# Nanobody variants against a DUF2218 domain-containing protein

Target, a DUF2218 domain-containing protein from Alphaproteobacteria (possibly a single domain of it): MEVFNVVRWLFDQVTWDGQALLVPATTDSGQVVCKVPRNTIHMLRLYSDAIGREIHLERQRIAEKLAPFLAAKLSQAPNVEVVELFPWEVRD

Starting nanobody: QVQLVESGGGVVQPGRSLRLSCAASGFTSSIKLMGWYRQAPGKQRELVASITVSSGGTNYADSVKGRFTISRDNSKNTMYLQMNSLKPEDTAVYYCATTTPRGVIYYIYWGQGTQVTVSS

Structure prediction before any mutation:
């Protein structure tokens, strides 16, 4: 018997607003936006000193790399519309 | 499909140790992230520790750093949580979970949970 949750990512709709990546997804509870601030992105070794322009250009690749951590966080609080991923929740 | 079975829970005195195991079966080659979560009565489920399969990178909740160690036996599809210096605050049902991507759909599979009780 399997117990599971699903997260469907909309990676082609990821945006950078100057402070955070906004990563949209759908869950069993509806639509959610995952907010990933710059200091969380810097926990990825490839992007440890990335600036806003680089983050914007790489936004989909960054979101895909962080998606496992985001999915895990969404499974902790399935009925939210917005979550934030903090630096201590990522290890690259 | 991934099925997860936890074991190793029990009742122990403060300051003692327990080791939890999580055996994974099914399509385990697609697992990207594995972790331990816990839920105390009346509280939300919280991340305790996680391990990234490809890199072996680990992450811990602040409340368990220095006391708990997550590890994985690559040959056995088994994840462990070594819990040292247990405190009453660690009392909870402990769950293992895996994150398994299938394109843009990410599946998070859960075990049934194992009870850990730390009391005098």
């Amino acid at each position: 018997m399997e117990v599971f949750n699903v997260v469907r990512w909309l990676f082609d709709q990821v945006t950078w607003d100057g402070q955070a990546l906004l990563v949209p997804a759908t869950t069993d509870s509806g639509q959610v936006v995952c907010k990933v601030p710059r200091n969380t992105i810097h926990m990825l070794r490839l992007y440890s000193d990335a600036i806003g322009r680089e983050i914007h250009l790489e936004r989909q690749r960054i979101a895909e790399k962080l998606a496992p951590f985001l999915a895990a966080k969404l499974s902790q609080a399935p009925n939210v519309e917005v979550v934030e991923l903090f630096p201590w929740e990522v290890r690259d | 499909q991934v099925q997860l079975v936890e074991s190793g829970g029990g009742v122990v005195q403060p300051g003692r140790s327990l080791r939890l195991s999580c055996a994974a079966s099914g399509f385990t080659s697609s697992i990207k992230l594995m972790g331990w979560y816990r839920q105390a009565p009346g509280k939300q489920r919280e991340l305790v520790a996680s391990i990234t399969v490809s890199s072996g990178g680990t992450n811990y909740a602040d409340s368990v750093k220095g006391r708990f160690t997550i590890s994985r036996d690559n040959s056995k599809n088994t994840m462990y949580l070594q819990m040292n210096s247990l405190k009453p605050e660690d009392t909870a049902v402990y769950y293992c979970a895996t994150t398994t991507p299938r394109g843009v759909i990410y599946y998070i599979y859960w075990g049934q949970g194992t009870q850990v009780t730390v009391s005098s």

The site comprised the target's N-terminal strand (F4 to W9), a helical face around P68 to S75, and residues near the C-terminus. In the starting design, binder V104, Y106 and I108 in CDR3, with framework W110, paired backbone to backbone with target W9, V7, N5 and V3, respectively. Numbering is sequential along each chain and follows no antibody scheme.

All structures and effects on binding described here were computed, and none was measured. Each variant was made by editing the running best, initially the starting nanobody.

## T99E

Binder T99, in CDR3, rested against target P68. With glutamate there, predicted affinity fell sharply, and the edit was dropped. No reliable binding pose emerged, possibly because a charged side chain is costly to bury against this nonpolar helical face.

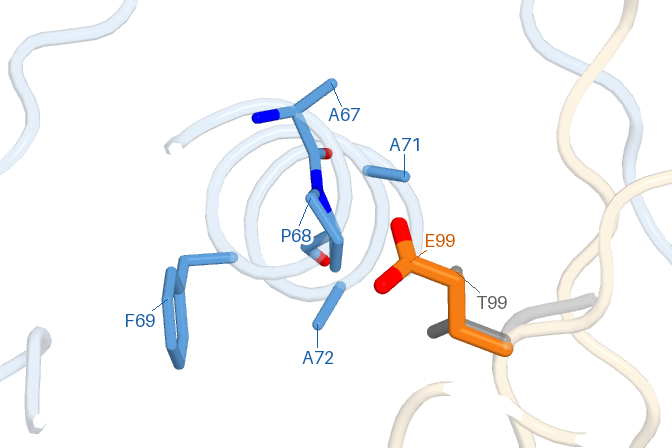
T99E overlaid on the earlier pose near target P68, A71 and A72, with the old side chain gray, the new one orange and target residues blue. These views use one predicted model apiece and draw its polar contacts as dashes; the description keeps to bonds found in a majority of the models.

## Y106G

In CDR3, Y106 paired with the backbone of target V7 and contacted W9, A67, P68 and A71. The glycine variant ranked far lower and could not be placed with confidence. Removing the ring probably emptied the space between the target's strand and helix, while glycine may also have loosened the binder's pairing strand.

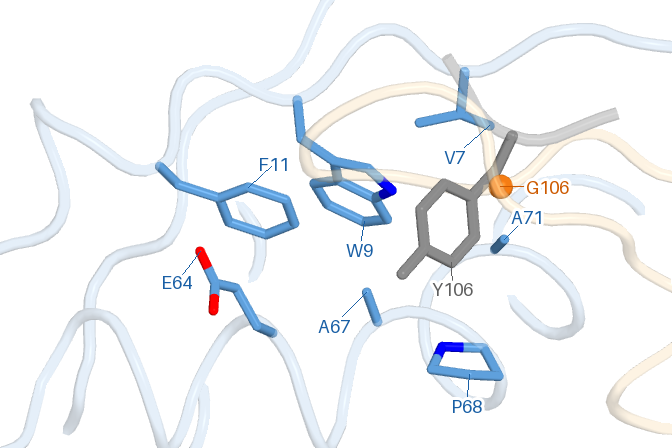
Y106G overlaid on the earlier pose, with target V7, W9, A67, P68 and A71.

## L33I

L33, in CDR1, lay against target P68 and F69. Predicted affinity rose with isoleucine, and this variant became the running best. I33 kept the same partners, but binder Y37 and R45 gained contacts with target S75, while binder N59, T99 and I108 lost contacts with target W88, P68 and A71, respectively. The altered branching may have adjusted how the nanobody sat on the helix.

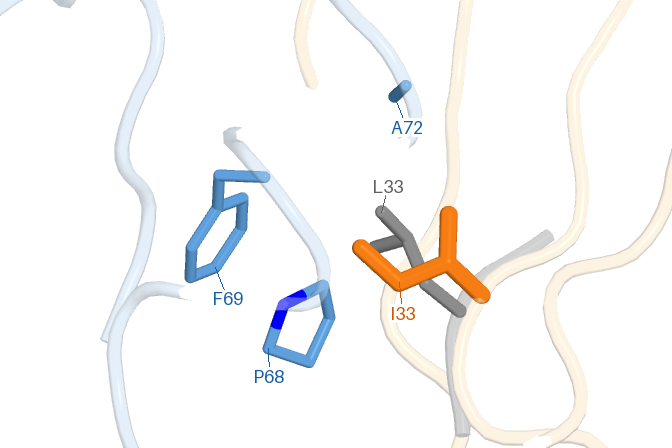
L33I beside target P68, F69 and A72.

## T58Q + N59S + I108H

In CDR2, T58 grazed target R91, and N59 grazed W88, E89 and R91; in CDR3, I108 paired with and leaned on target N5. The combination was inferior by the score and was set aside.

Q58 made a backbone hydrogen bond to target R91. H108 kept the strand pairing, reached target A72 and hydrogen-bonded to S75. However, binder Y37, R45 and L47 lost contacts with target S75 and Q76, which may have outweighed the gains. No single edit could be blamed.

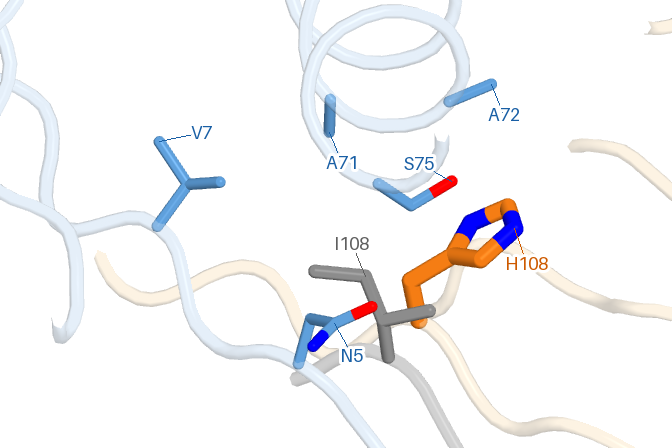
I108H among target N5, A71, A72 and S75.

## Y106L

In the running best, binder Y106 still paired with target V7 and touched W9, A67 and P68. Leucine made the design much less likely to bind, by the model, and left no dependable pose. Hydrophobicity alone seemed insufficient, suggesting a need for tyrosine's reach or flat ring.

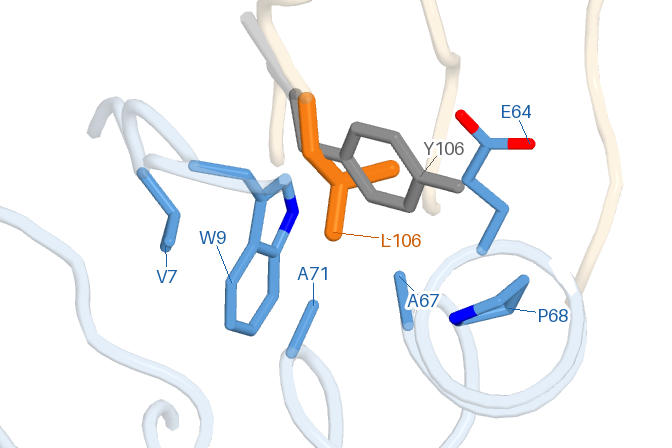
Y106L superimposed on the earlier pose near target V7, W9, A67 and P68.

## V104Q

V104, in CDR3, paired with the backbone of target W9 and nestled against W9 and F11. Predicted affinity was far lower with glutamine. Q104 gave up those interactions and touched target D12 instead, and binder R45 lost its hydrogen bond to target S75. A longer, polar side chain was probably a poor match for the aromatic patch securing this end of the pairing.

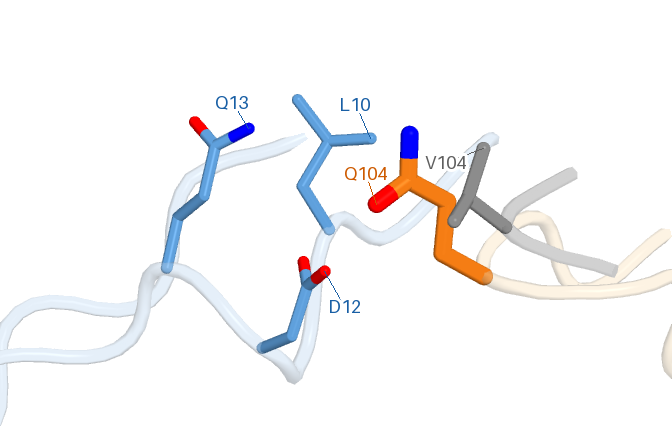
V104Q near target L10, D12 and Q13, with the old binder overlaid on the new pose.

## T99V

Binder T99 now made only marginal contact with target A71. Valine raised predicted affinity greatly, giving a running best with L33I + T99V. V99 fitted against target P68, A71 and A72. Valine has nearly the shape of threonine, with a methyl in place of the hydroxyl, so it likely filled this nonpolar spot without burying a polar group. That reading also fits the glutamate result.

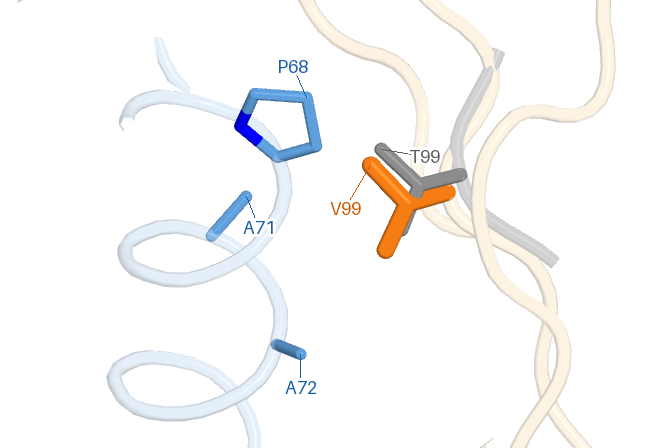
T99V facing target P68, A71 and A72.

## I108F

Binder I108 contacted target N5 and paired with its backbone. The phenylalanine variant ranked far lower. F108 kept the pairing and added contacts with target F4, V7 and A71, but binder K32 and I33 lost target P68 and F69, and binder Y37 exchanged a hydrogen bond to A72 for one to S75. The larger ring may have gained local contacts at the expense of the wider fit on the helix.

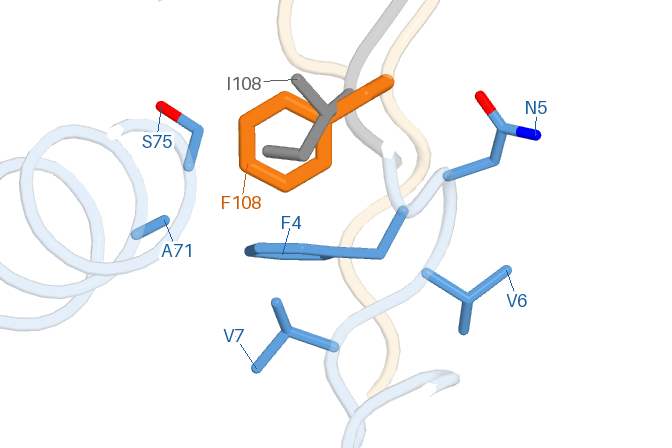
I108F among target F4, N5, V7, A71 and S75.

## I105V

I105, in CDR3, lay against target V6. Shortening it to valine left predicted affinity about the same, and the running best was retained. V105 touched target R8 instead, and binder N59 gained contact with target E89. Isoleucine's extra carbon appeared to contribute little.

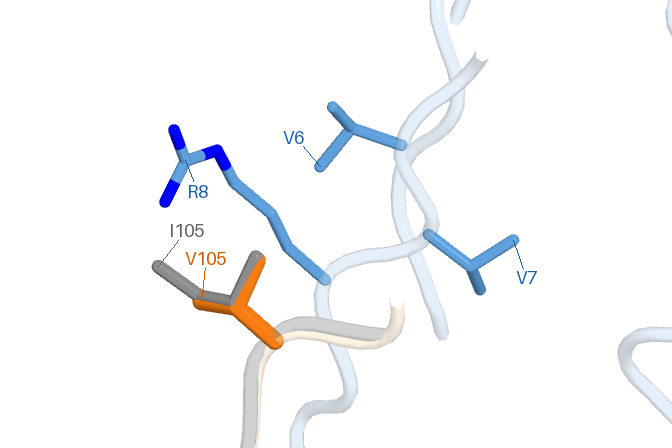
I105V alongside target V6, V7 and R8.

## Y106L in the V99 background

Leucine again replaced binder Y106, which had kept its contacts with target V7, W9, A67 and P68. Predicted affinity fell steeply, and no credible pose was found. The improved fit at V99 apparently could not compensate for losing the tyrosine.

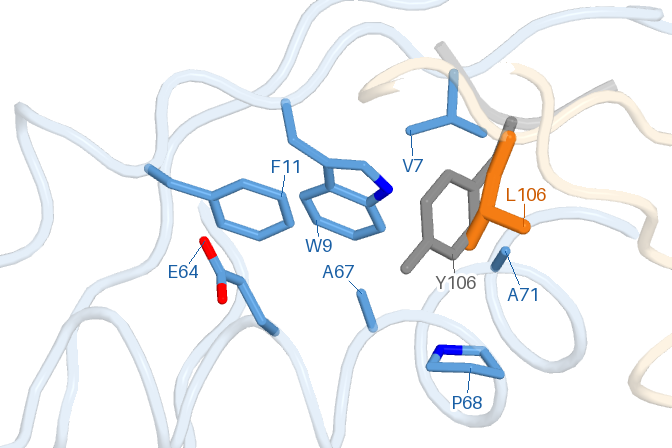
Y106L overlaid on the earlier pose, with target W9, F11, A67 and P68.

## G57D + N59D + I108Y

In CDR2, G57 brushed target R91 and N59 brushed W88 and E89, while binder I108 paired with target N5. This variant was far inferior by the score.

The pose shifted: Y108 paired with target V7 and contacted W9, A67 and A71, roughly where binder Y106 had been. Binder K32 and I33 lost their helix contacts, and neither aspartate held a steady contact. The new tyrosine may have pulled the strand out of register, and the acids may have been repelled by target E89, but these effects were not separated.

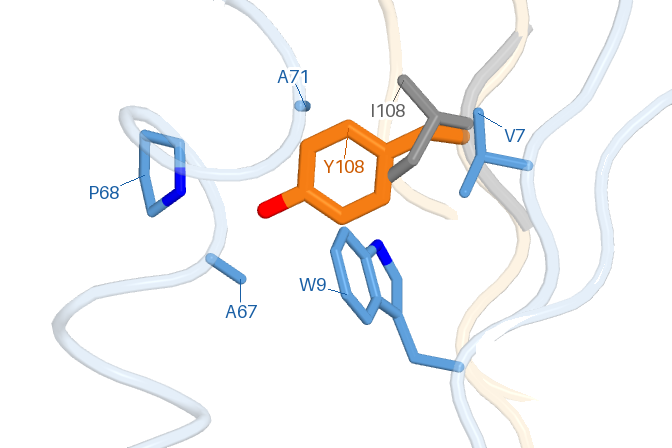
I108Y near target V7, W9, A67 and A71, with the old binder overlaid on the new pose.

## Y106I + Y107A + I108V

Binder Y106 bridged target W9 and the helix, Y107 rested on target V6, and I108 on N5. With all three made smaller, the design ranked far lower and had no trustworthy pose. Given the other edits at position 106, losing that tyrosine could have sufficed, leaving the effects of Y107A and I108V unknown.

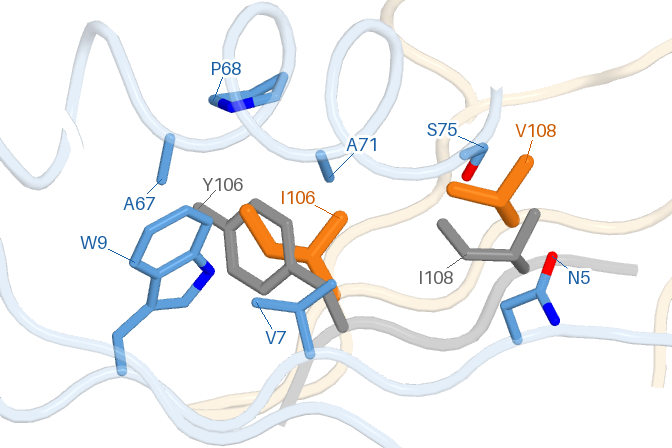
Y106I + I108V with target N5, V7, W9, P68 and A71.

## T52W + T58E + V99Y

In CDR2, T52 lightly touched target F69 and R91, and T58 made a backbone hydrogen bond to R91. Binder V99 sat against target P68, A71 and A72. By the model, the variant was much less likely to bind, and its placement was uncertain. Tyrosine may have been too large for the space valine filled, although either CDR2 edit could have contributed.

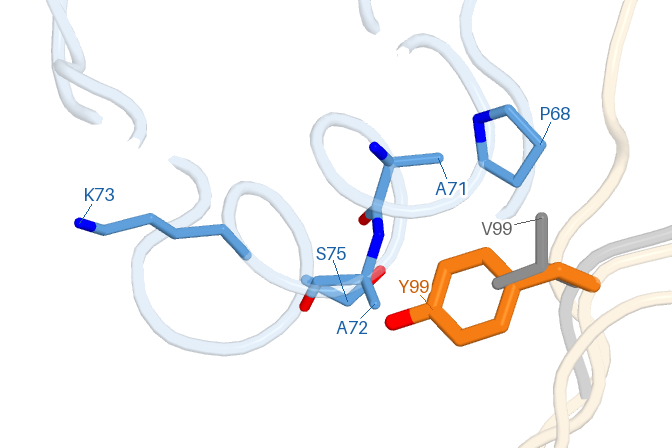
V99Y superimposed on the earlier pose near target P68, A71 and A72.

## Y107M

Y107, in CDR3, contacted target V6. The methionine variant ranked about level with the running best and was not carried forward. M107 touched both F4 and V6 of the target, suggesting that a flexible hydrophobic chain could stand in for the ring here.

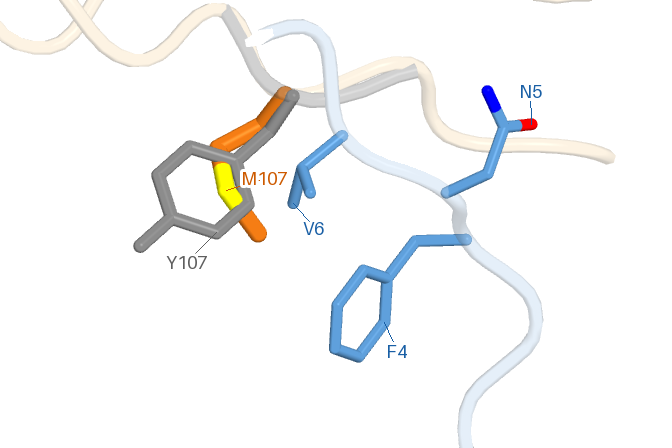
Y107M beside target F4, N5 and V6.

## T58D

Binder T58 formed a backbone hydrogen bond with target R91. Predicted affinity was essentially unchanged with aspartate, so threonine stayed. D58 kept the same bond, which probably depended little on the side chain; a negative charge near the arginine brought no evident benefit.

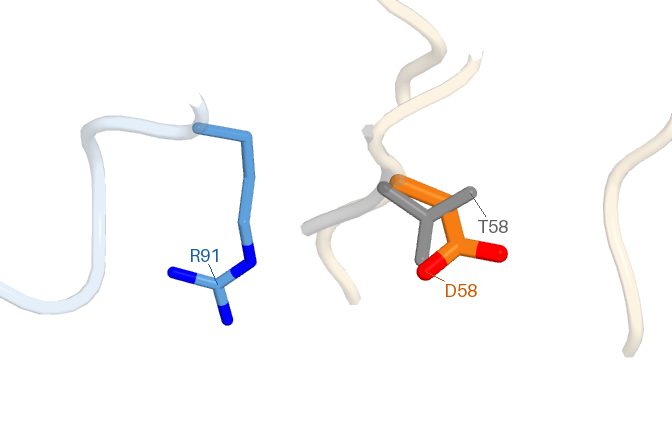
T58D next to target R91.

## I33L + S55G + I105V

Binder I33 contacted target P68 and F69, S55 in CDR2 skimmed target R91 and D92, and I105 lay on target V6. Predicted affinity was higher with the three edits, and the variant became the running best.

The restored L33 touched target F69 and A72, V105 touched V6 and R8, and G55 made a backbone hydrogen bond to D92. Binder T52 gained contact with target F69 and a hydrogen bond to D92, and binder Q44 reached A77, while T58 lost its bond to R91. Glycine may have let CDR2 settle against the target's C-terminus. S55G was never tested alone, however, so the gain belonged to the combination.

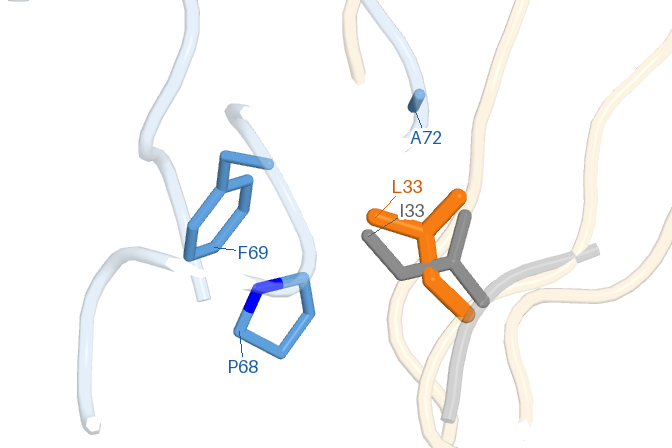
I33L beside target P68, F69 and A72.

## The final design: S55G + T99V + I105V

The best design overall: QVQLVESGGGVVQPGRSLRLSCAASGFTSSIKLMGWYRQAPGKQRELVASITVSGGGTNYADSVKGRFTISRDNSKNTMYLQMNSLKPEDTAVYYCATVTPRGVVYYIYWGQGTQVTVSS

It ranked far higher than the start and had a confidently predicted interface. Position 33 had returned to its original leucine.

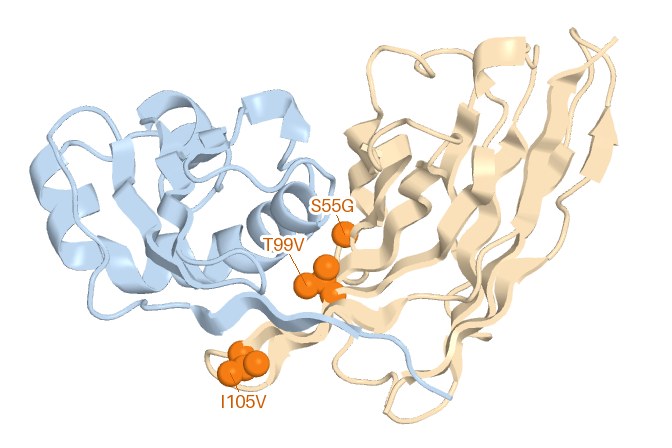
The final complex, with the target pale blue, the binder pale orange and the side chains that differ from the start as orange spheres.

## What this target wants from a binder

The predictions favored a binder strand, at positions 104 to 110, paired in register with the target's N-terminal strand. Within it, they favored tyrosine at 106 to bridge target W9 and the helix, nonpolar valine at 104 against W9 and F11, and isoleucine over a ring at 108. The clearest gain came from a small hydrophobic residue, valine, at binder position 99, facing target P68, A71 and A72.

Leucine or isoleucine at binder position 33 covered target F69, while framework Y37, R45 and L47 held the region around target S75 and Q76. In the best design, CDR2 with glycine at 55 hydrogen-bonded to target D92. Binder positions 105, 107 and 58 tolerated valine, methionine and aspartate, respectively.

The predictions argued against glutamate, and possibly bulk, at 99, glutamine at 104, glycine or aliphatic residues at 106, and aromatic residues at 108, where added local contacts came with losses elsewhere on the helix.